Client: The target is a BolA/IbaG family iron-sulfur metabolism protein from Myxococcia.

Target sequence: MSVHLTTYSGDINDAIRTAITAKLPDAVVEVGGGGGHWTLVVTSAAFAGQSMLASHRLVMAAIAHLMAGDGAPVHAVDKLTTRTP

Starting antibody Fv: VH: QVQLQESGPGLVKPSETLSLTCTVSGGSVSNADLSWIRQPPGKGLEWIGYIDEKGKTKYNPSLKSRVTISVDTAKNQFSLNLNSVTAADTAVYYCARDSPSDDDSSPEWVIFSVWGQGTPVTVSS VL: DIVMTQSPLSLPVTPGEPASMSCRSSQSRVDEDEISLLDWYLQKPGQSPQLLIYLVSLRASGVSDRFSGSGSGTNFTLKISRVEAEDVGVYYCMQATQIPYTFGPGTKVDIK

A model of the two together, with the target as the first chain:
Amino acid sequence: MSVHLTTYSGDINDAIRTAITAKLPDAVVEVGGGGGHWTLVVTSAAFAGQSMLASHRLVMAAIAHLMAGDGAPVHAVDKLTTRTP
Amino acid sequence: QVQLQESGPGLVKPSETLSLTCTVSGGSVSNADLSWIRQPPGKGLEWIGYIDEKGKTKYNPSLKSRVTISVDTAKNQFSLNLNSVTAADTAVYYCARDSPSDDDSSPEWVIFSVWGQGTPVTVSS
Amino acid sequence: DIVMTQSPLSLPVTPGEPASMSCRSSQSRVDEDEISLLDWYLQKPGQSPQLLIYLVSLRASGVSDRFSGSGSGTNFTLKISRVEAEDVGVYYCMQATQIPYTFGPGTKVDIK
């Protein structure tokens, strides 16, 4: 069925930031890339004492709903960096 | 491609220590969570624990003080020691590794993305 | 500990037809978070488990789009839109929201 790129211009960056801060209220989120290939840098105290994988899965769980399905606004996260303040 | 291979004795006597080693090739032990999982004969999977990239460990409380997971970066290996074994510890033991964060071709945020072949261990007097 | 259950425990399937299986988490005595870190694994006969689905609904690299995951809260579903012979094996769900990580008992998929 439809093979078209669903794009909400500019709103995808905001959707990513909103989803992450909804789960991690103190997060500072840097969004890069676009056109299906996103990069994220997320700074939050929630990552203290966590393995890198555990920190990454917290972020990805927050945005997984934006990645599900064929018309999803986020097609891939090519790189994710998590930091403590 | 990252590959994992378990090694160790297939038979261990009750009350002794089970010692297994997982050798990692095509990747590093230093940049991933490294886990042990076991599967008793004909049964499901039980997570034993992991050691993270900083050397911190987390263990299944059911195995609490009997288990130690450690890493040998020089040999690119990590190990499982399970003390005071009983017949209930008879299982196939798997090592597993999370997705490498430095893999550009398919960065994934998964636990147990790569599994070893598994090594059967029988605890019998 | 979060106890995971799966149903059915045995699922005979006919190639070409859809298949569906479910995974449910127990409620911990500590009333905490919904399960958000839920993965599905397939263990084919004589093999190690392999990842199919992570984070409820995301397919691992190389996994056929015949597989889809869904669910939220305590109830999760794995679907196969058209079963193929190589889909035979035991399907495990696993939660990684809390230590210890826990697997369901598995759903054994057989052709017939």

Consultant: Every structure and every change in binding discussed here is computed, not measured.

Client: Numbering sequentially along each chain, what about heavy-chain valine 110 to leucine with isoleucine 111 to alanine? In CDR-H3, Val110 grazes target Leu53 and Arg57, while Ile111 rests against both.

Consultant: The modelled interaction gets weaker. The pose shifts, and Leu110 reaches target Arg57 and Met60, but Ala111 loses steady contact. Arg57 also loses its salt bridge to light-chain Asp39 and its hydrogen bond to the heavy-chain Trp109 backbone, which may explain the decline.

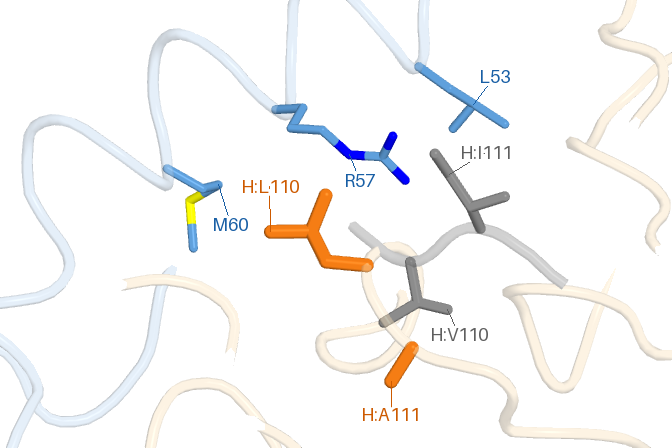
Heavy-chain valine 110 to leucine and isoleucine 111 to alanine, with old side chains gray, new ones orange and target Leu53, Arg57 and Met60 blue. In every panel, a dashed line is a polar contact in that particular model; some don't hold up in repeat predictions, and the text doesn't count them.

Client: And heavy-chain valine 110 to tyrosine alone, at that lightly touching position?

Consultant: It is predicted to bind far worse, with no reliable placement on the target. Perhaps the ring is too bulky here.

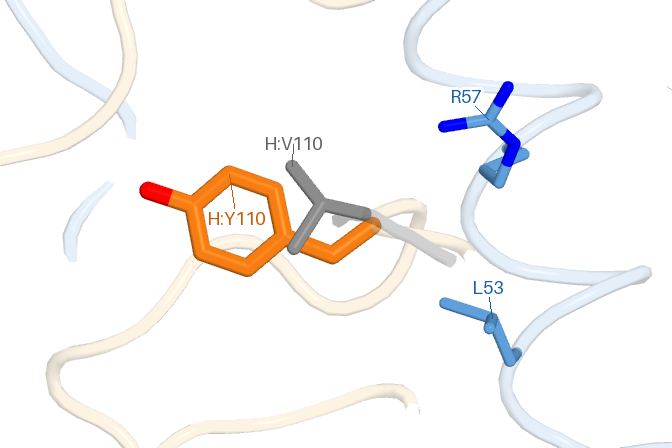
Heavy-chain valine 110 to tyrosine, laid onto the earlier pose beside target Leu53 and Arg57.

Client: Heavy-chain valine 110 to serine?

Consultant: That comes out ahead in the prediction and becomes the incumbent. Ser110 still only brushes target Leu53 and Arg57, but light-chain Leu55 now meets Arg57. An unbranched polar side chain may let its neighbours settle closer.

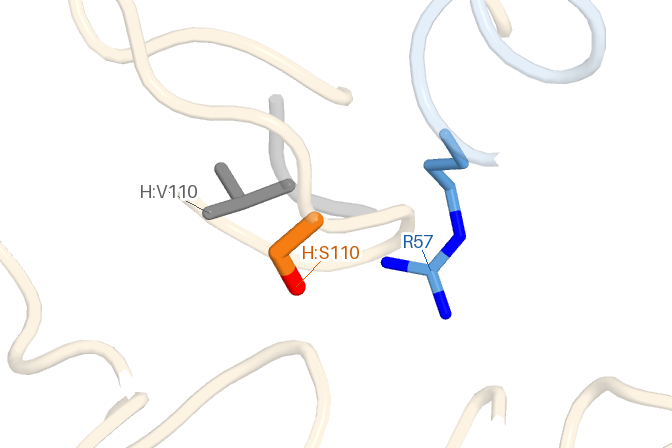
Heavy-chain valine 110 to serine, near target Arg57.

Client: Suppose we change heavy-chain serine 110 to glutamate and light-chain glutamate 32 to serine, the latter at a CDR-L1 position without steady contact.

Consultant: The prediction stays about level, so the incumbent stands. Glu110 skims the same target residues without forming a salt bridge to Arg57, and Ser32 stays clear. Position 110 apparently tolerates a longer polar side chain.

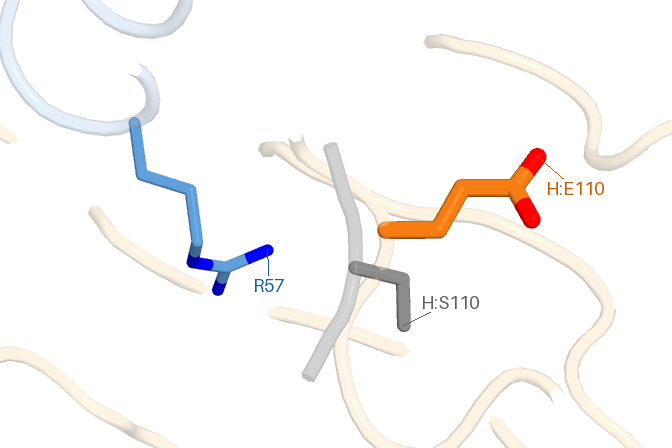
Heavy-chain serine 110 to glutamate, near target Arg57.

Client: What about light-chain leucine 55 to asparagine? This CDR-L2 leucine lies against target Arg57, Met60 and Ala61.

Consultant: The variant falls behind in the prediction. Asn55 hydrogen-bonds to Arg57 but gives up the packing, and heavy-chain Trp109 loses target Val77. The bond probably cannot replace nonpolar cover on this helix.

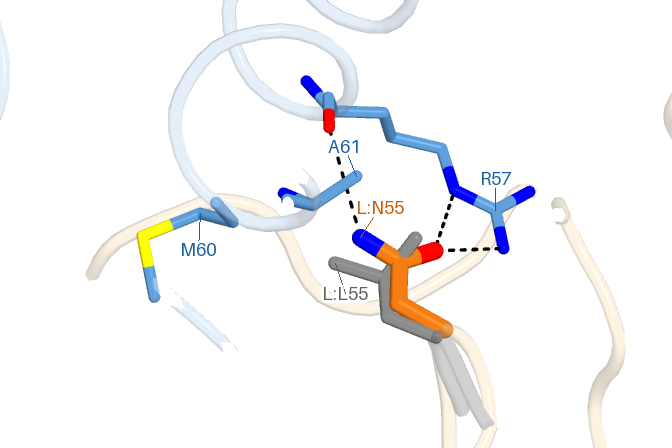
Light-chain leucine 55 to asparagine, with target Arg57, Met60 and Ala61.

Client: Take heavy-chain serine 110 to arginine with light-chain leucine 58 to phenylalanine. The serine grazes target Leu53 and Arg57; the leucine contacts target Ala64 and Met67.

Consultant: The modelled interaction gets much weaker, and no dependable pose emerges. A positive charge near Arg57 or crowding by the ring could be responsible; the pair cannot tell us which.

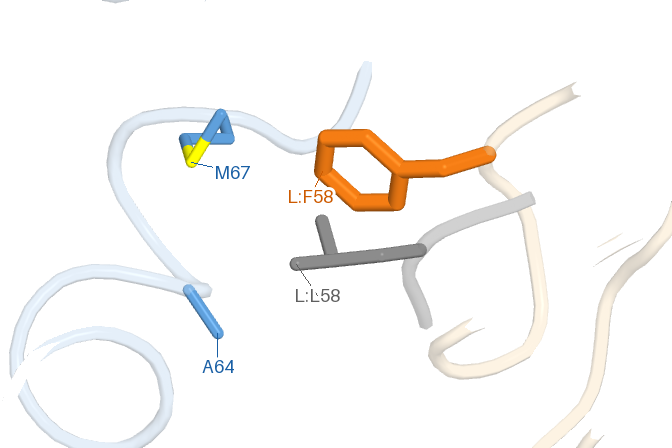
Light-chain leucine 58 to phenylalanine, with target Ala64 and Met67.

Client: How about heavy-chain proline 107 to aspartate with light-chain leucine 55 to phenylalanine? The proline skims target Val77 and Asp78, and the leucine covers Arg57, Met60 and Ala61.

Consultant: Predicted binding is far worse. Phe55 keeps those partners and Asp107 brushes target Ala76 and Val77, but Arg57 loses light-chain Leu37 and the Asp39 salt bridge. The ring may displace Arg57, or removing proline may loosen CDR-H3.

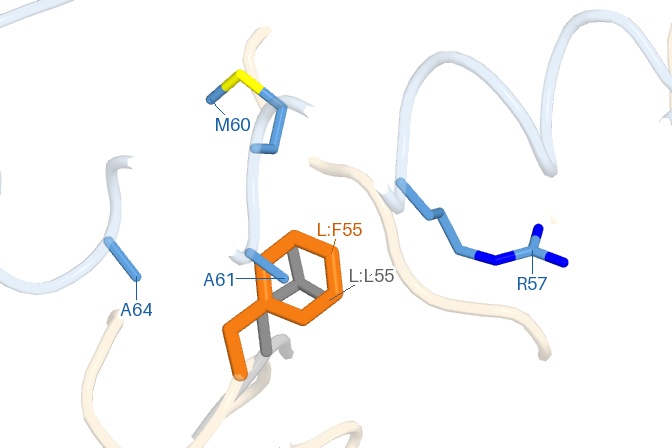
Light-chain leucine 55 to phenylalanine, with target Arg57, Met60, Ala61 and Ala64.

Client: Light-chain serine 57 to leucine? The serine, in CDR-L2, just reaches target Ala64 and Ala68.

Consultant: The modelled interaction gets stronger, making this the incumbent. Leu57 nestles against target Ala64, His65 and Ala68, and light-chain Leu58 also gains Ala68. A larger nonpolar side chain probably covers surface at the helix end that serine leaves exposed.

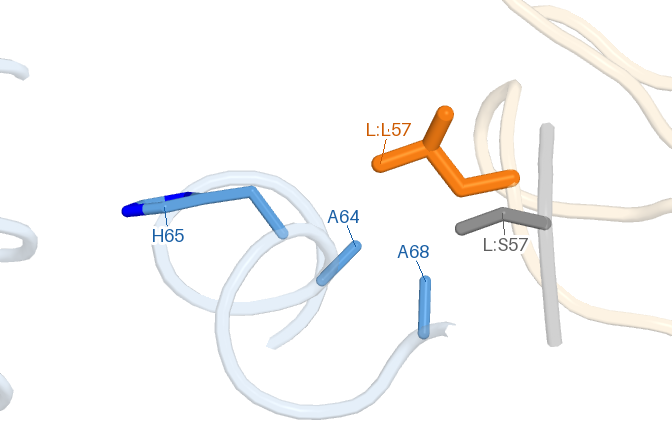
Light-chain serine 57 to leucine, with target Ala64, His65 and Ala68.

Client: And heavy-chain serine 105 to alanine, where CDR-H3 brushes target Asp78?

Consultant: Predicted binding hardly moves, and we keep the serine. Alanine makes no steady contact, suggesting that the original touch contributes little.

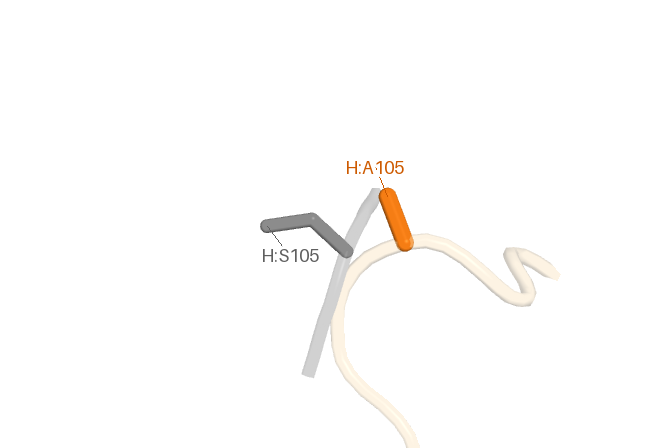
Heavy-chain serine 105 to alanine, with no target residue close enough to draw.

Client: Consider heavy-chain aspartate 98 to phenylalanine with phenylalanine 112 to arginine, both in CDR-H3. Asp98 sits against target Leu53; Phe112 has no steady contact.

Consultant: This variant is predicted to bind better, and both changes enter the incumbent. Phe98 only grazes Leu53, and Arg112 stays off the target. Elsewhere, heavy-chain Pro100 gains target Met52 and Leu53, and heavy-chain Lys54 hydrogen-bonds to the target Gln50 backbone, although the Trp109 backbone bond to Arg57 goes. The benefit looks indirect, perhaps through loop shape, and neither change can be credited alone.

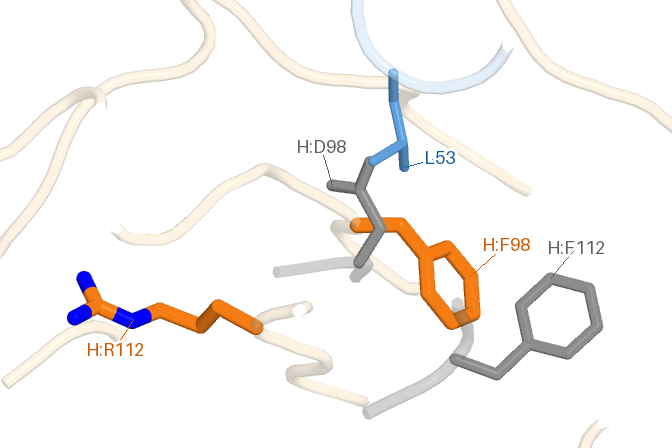
Heavy-chain aspartate 98 to phenylalanine and phenylalanine 112 to arginine, with target Leu53.

Client: Heavy-chain aspartate 33 to threonine? This CDR-H1 aspartate hydrogen-bonds to target Ser51 and contacts Leu53.

Consultant: It comes out behind in the prediction. Threonine merely brushes both, and heavy-chain Lys58 loses its hydrogen bond to the target Gly49 backbone. The carboxylate likely anchors this target loop in a way the shorter hydroxyl cannot.

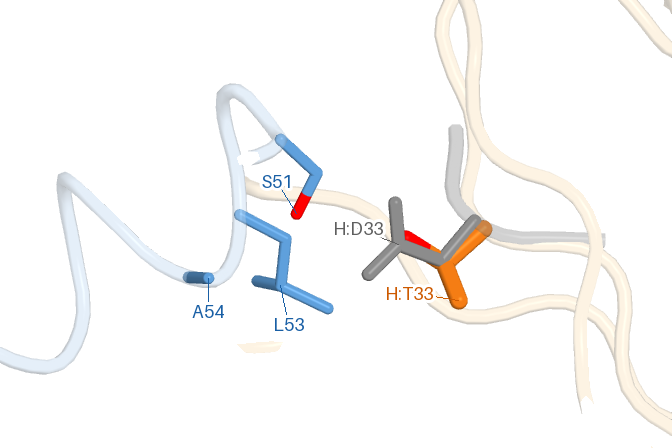
Heavy-chain aspartate 33 to threonine, with target Ser51, Leu53 and Ala54.

Client: What of heavy-chain tyrosine 50 to histidine with serine 99 to arginine? Tyr50 lightly touches target Ser51 and Ala54, and Ser99 grazes Leu53.

Consultant: The prediction puts it far behind, in a different pose. His50 has no steady contact and Arg99 still only grazes Leu53. Such faint contacts do not explain so large a loss.

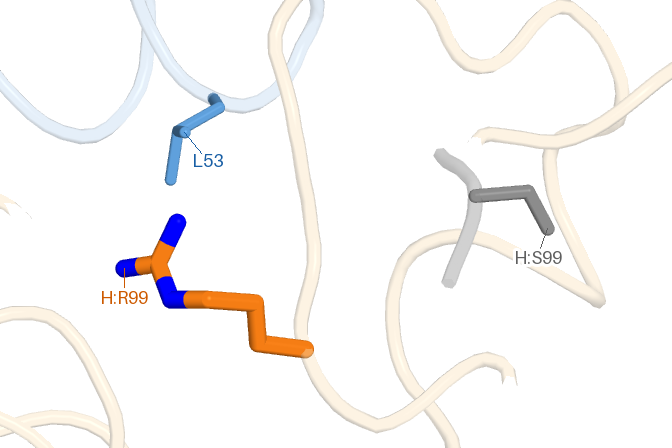
Heavy-chain serine 99 to arginine near target Leu53, with the old binder laid onto the new pose.

Client: And heavy-chain phenylalanine 98 to glutamate, replacing the ring that skims target Leu53?

Consultant: The modelled interaction is about as strong, and Phe98 stays. Glutamate brushes target Leu53 and Arg57, so the ring itself seems dispensable.

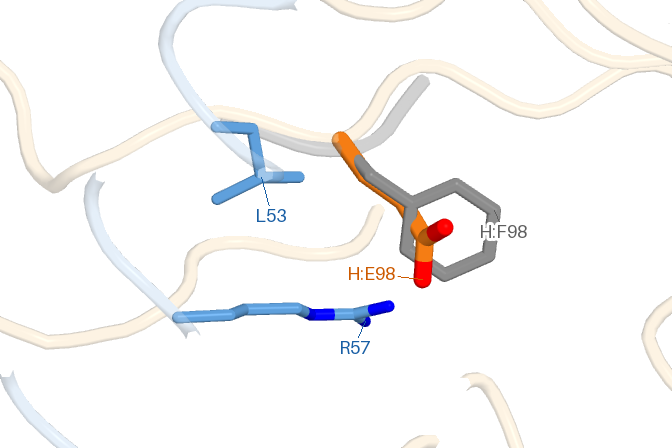
Heavy-chain phenylalanine 98 to glutamate, with target Leu53 and Arg57.

Client: Light-chain leucine 38 to lysine? It has only faint contact with target Arg57.

Consultant: The prediction is essentially unchanged, as is the incumbent. Lysine remains just as marginal. Light-chain Ile35 gains target Lys23, while heavy-chain Glu108 approaches the like-charged target Asp78; these effects may cancel.

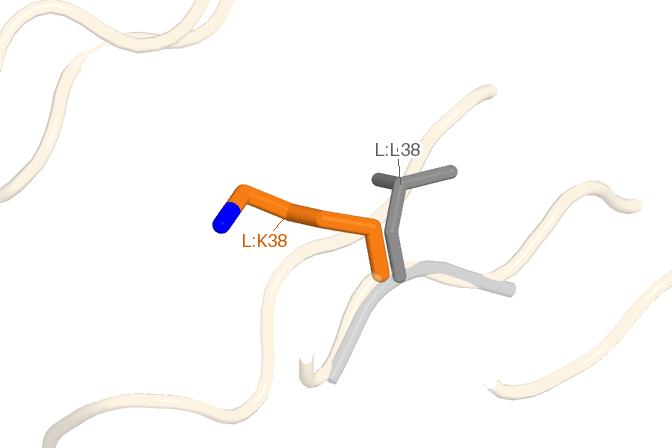
Light-chain leucine 38 to lysine, with no target residue close enough to draw.

Client: Now heavy-chain lysine 54 to isoleucine with light-chain serine 36 to phenylalanine. The lysine bonds to the target Gln50 backbone, and the serine grazes target Ala61.

Consultant: It roughly ties in the prediction and is not kept. Neither new residue makes steady contact. However, the light-chain Glu32 backbone hydrogen-bonds to target Lys23, and light-chain Ile35 meets target Lys23 and Leu58, possibly offsetting the lost bond.

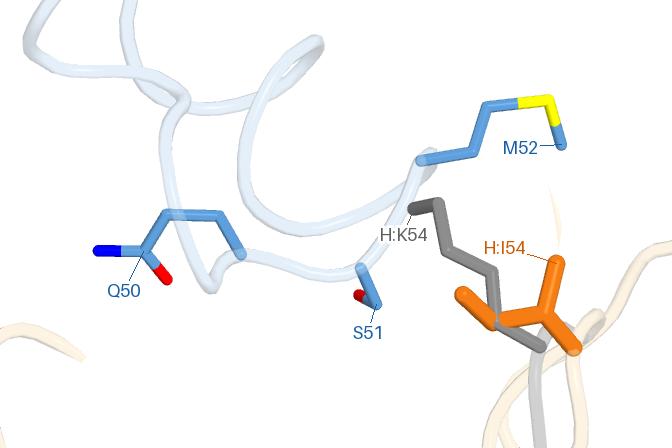
Heavy-chain lysine 54 to isoleucine, with target Gln50, Ser51 and Met52.

Client: What about light-chain glutamate 34 to tryptophan? The CDR-L1 glutamate forms a salt bridge with target Lys23.

Consultant: Predicted binding holds about steady, so glutamate remains. Tryptophan lies against target Lys23 and Leu58, apparently trading charge pairing for packing of similar worth.

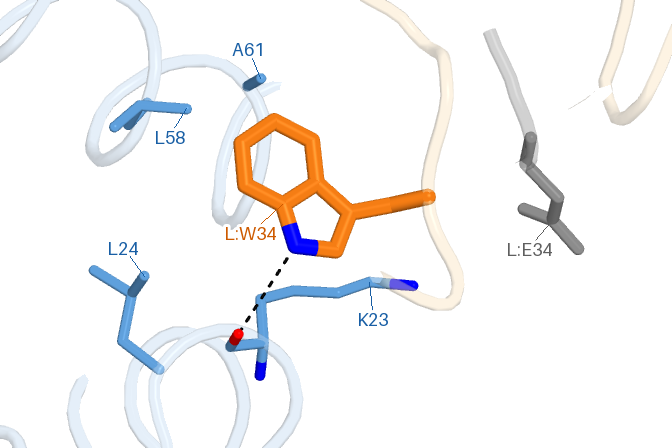
Light-chain glutamate 34 to tryptophan near target Lys23, Leu24, Leu58 and Ala61, with the old binder laid onto the new pose.

Client: Light-chain leucine 57 to isoleucine, where leucine covers target Ala64, His65 and Ala68?

Consultant: There is no clear predicted difference, and leucine stays. Isoleucine keeps both alanines but loses His65, and light-chain Leu58 loses Ala68. Covering the alanines from position 57 may be what matters most.

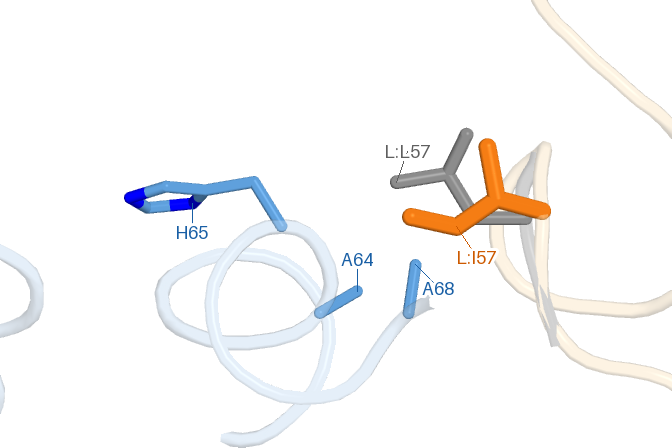
Light-chain leucine 57 to isoleucine, with target Ala64, His65 and Ala68.

Client: And heavy-chain aspartate 102 to phenylalanine with glutamate 108 to tyrosine? In CDR-H3, Asp102 lacks steady contact, while Glu108 rests on target Ala76.

Consultant: The variant comes out about even in the prediction and is not adopted. Phe102 reaches target Asp78 and Lys79, and Tyr108 contacts target His37, Ala76 and Asp78. Rings against this largely polar surface may gain little once displaced water is accounted for.

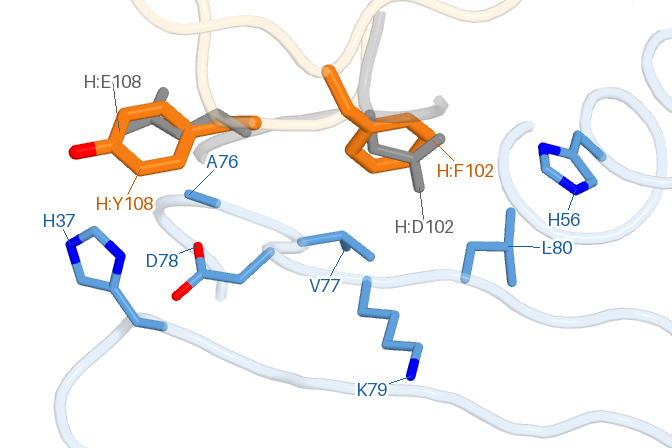
Heavy-chain glutamate 108 to tyrosine and aspartate 102 to phenylalanine, with target His37, His56, Ala76, Val77, Asp78, Lys79 and Leu80.

Client: Which design is best overall?

Consultant: The incumbent, carrying heavy-chain Phe98, Ser110 and Arg112 and light-chain Leu57. It is predicted to bind far better than the start, with a confidently modelled interface.

Final sequence: VH: QVQLQESGPGLVKPSETLSLTCTVSGGSVSNADLSWIRQPPGKGLEWIGYIDEKGKTKYNPSLKSRVTISVDTAKNQFSLNLNSVTAADTAVYYCARFSPSDDDSSPEWSIRSVWGQGTPVTVSS VL: DIVMTQSPLSLPVTPGEPASMSCRSSQSRVDEDEISLLDWYLQKPGQSPQLLIYLVLLRASGVSDRFSGSGSGTNFTLKISRVEAEDVGVYYCMQATQIPYTFGPGTKVDIK

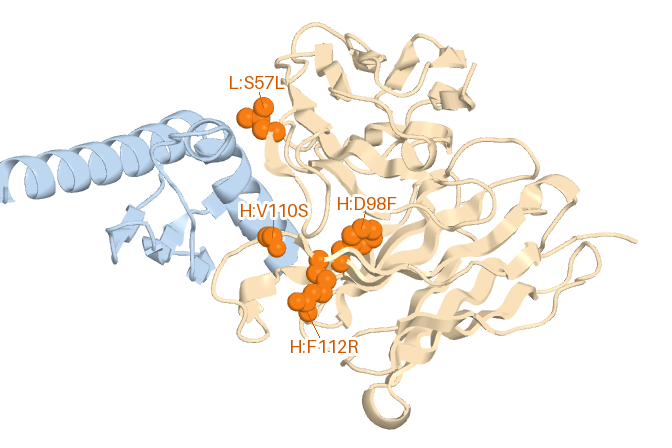
The final complex, with the target pale blue, the binder pale orange and side chains that differ from the start as orange spheres.

Client: So what does this target want from a binder?

Consultant: The predictions favor aliphatic side chains along the target helix and the loop just after it: light-chain Leu55 over Arg57, Met60 and Ala61, leucine or isoleucine at 57 over Ala64 and Ala68, and Leu58 by Met67. Target Arg57 is held by the light-chain Asp39 salt bridge, light-chain Leu37 and heavy-chain Ile111; both variants that lose that bridge from a modelled pose fall behind.

Heavy-chain Trp109, never changed here, hydrogen-bonds to target His56 and lies against Met60, Val77 and Leu80, while heavy-chain Pro100 covers Met52 and Leu53. The target stretch from Gly49 to Met52 takes hydrogen bonds from heavy-chain Asp33, Glu53, Lys54 and Lys58, with aspartate favored over threonine at 33. Heavy-chain 110 suits serine and appears to tolerate glutamate.

The predictions argue against tyrosine at heavy-chain 110 and asparagine at light-chain 55. Rings at light-chain 55 or 58 and arginine at heavy-chain 99 or 110 are suspect, though each appears only in a paired change. Extra aromatic contacts at the rim bring no clear predicted gain.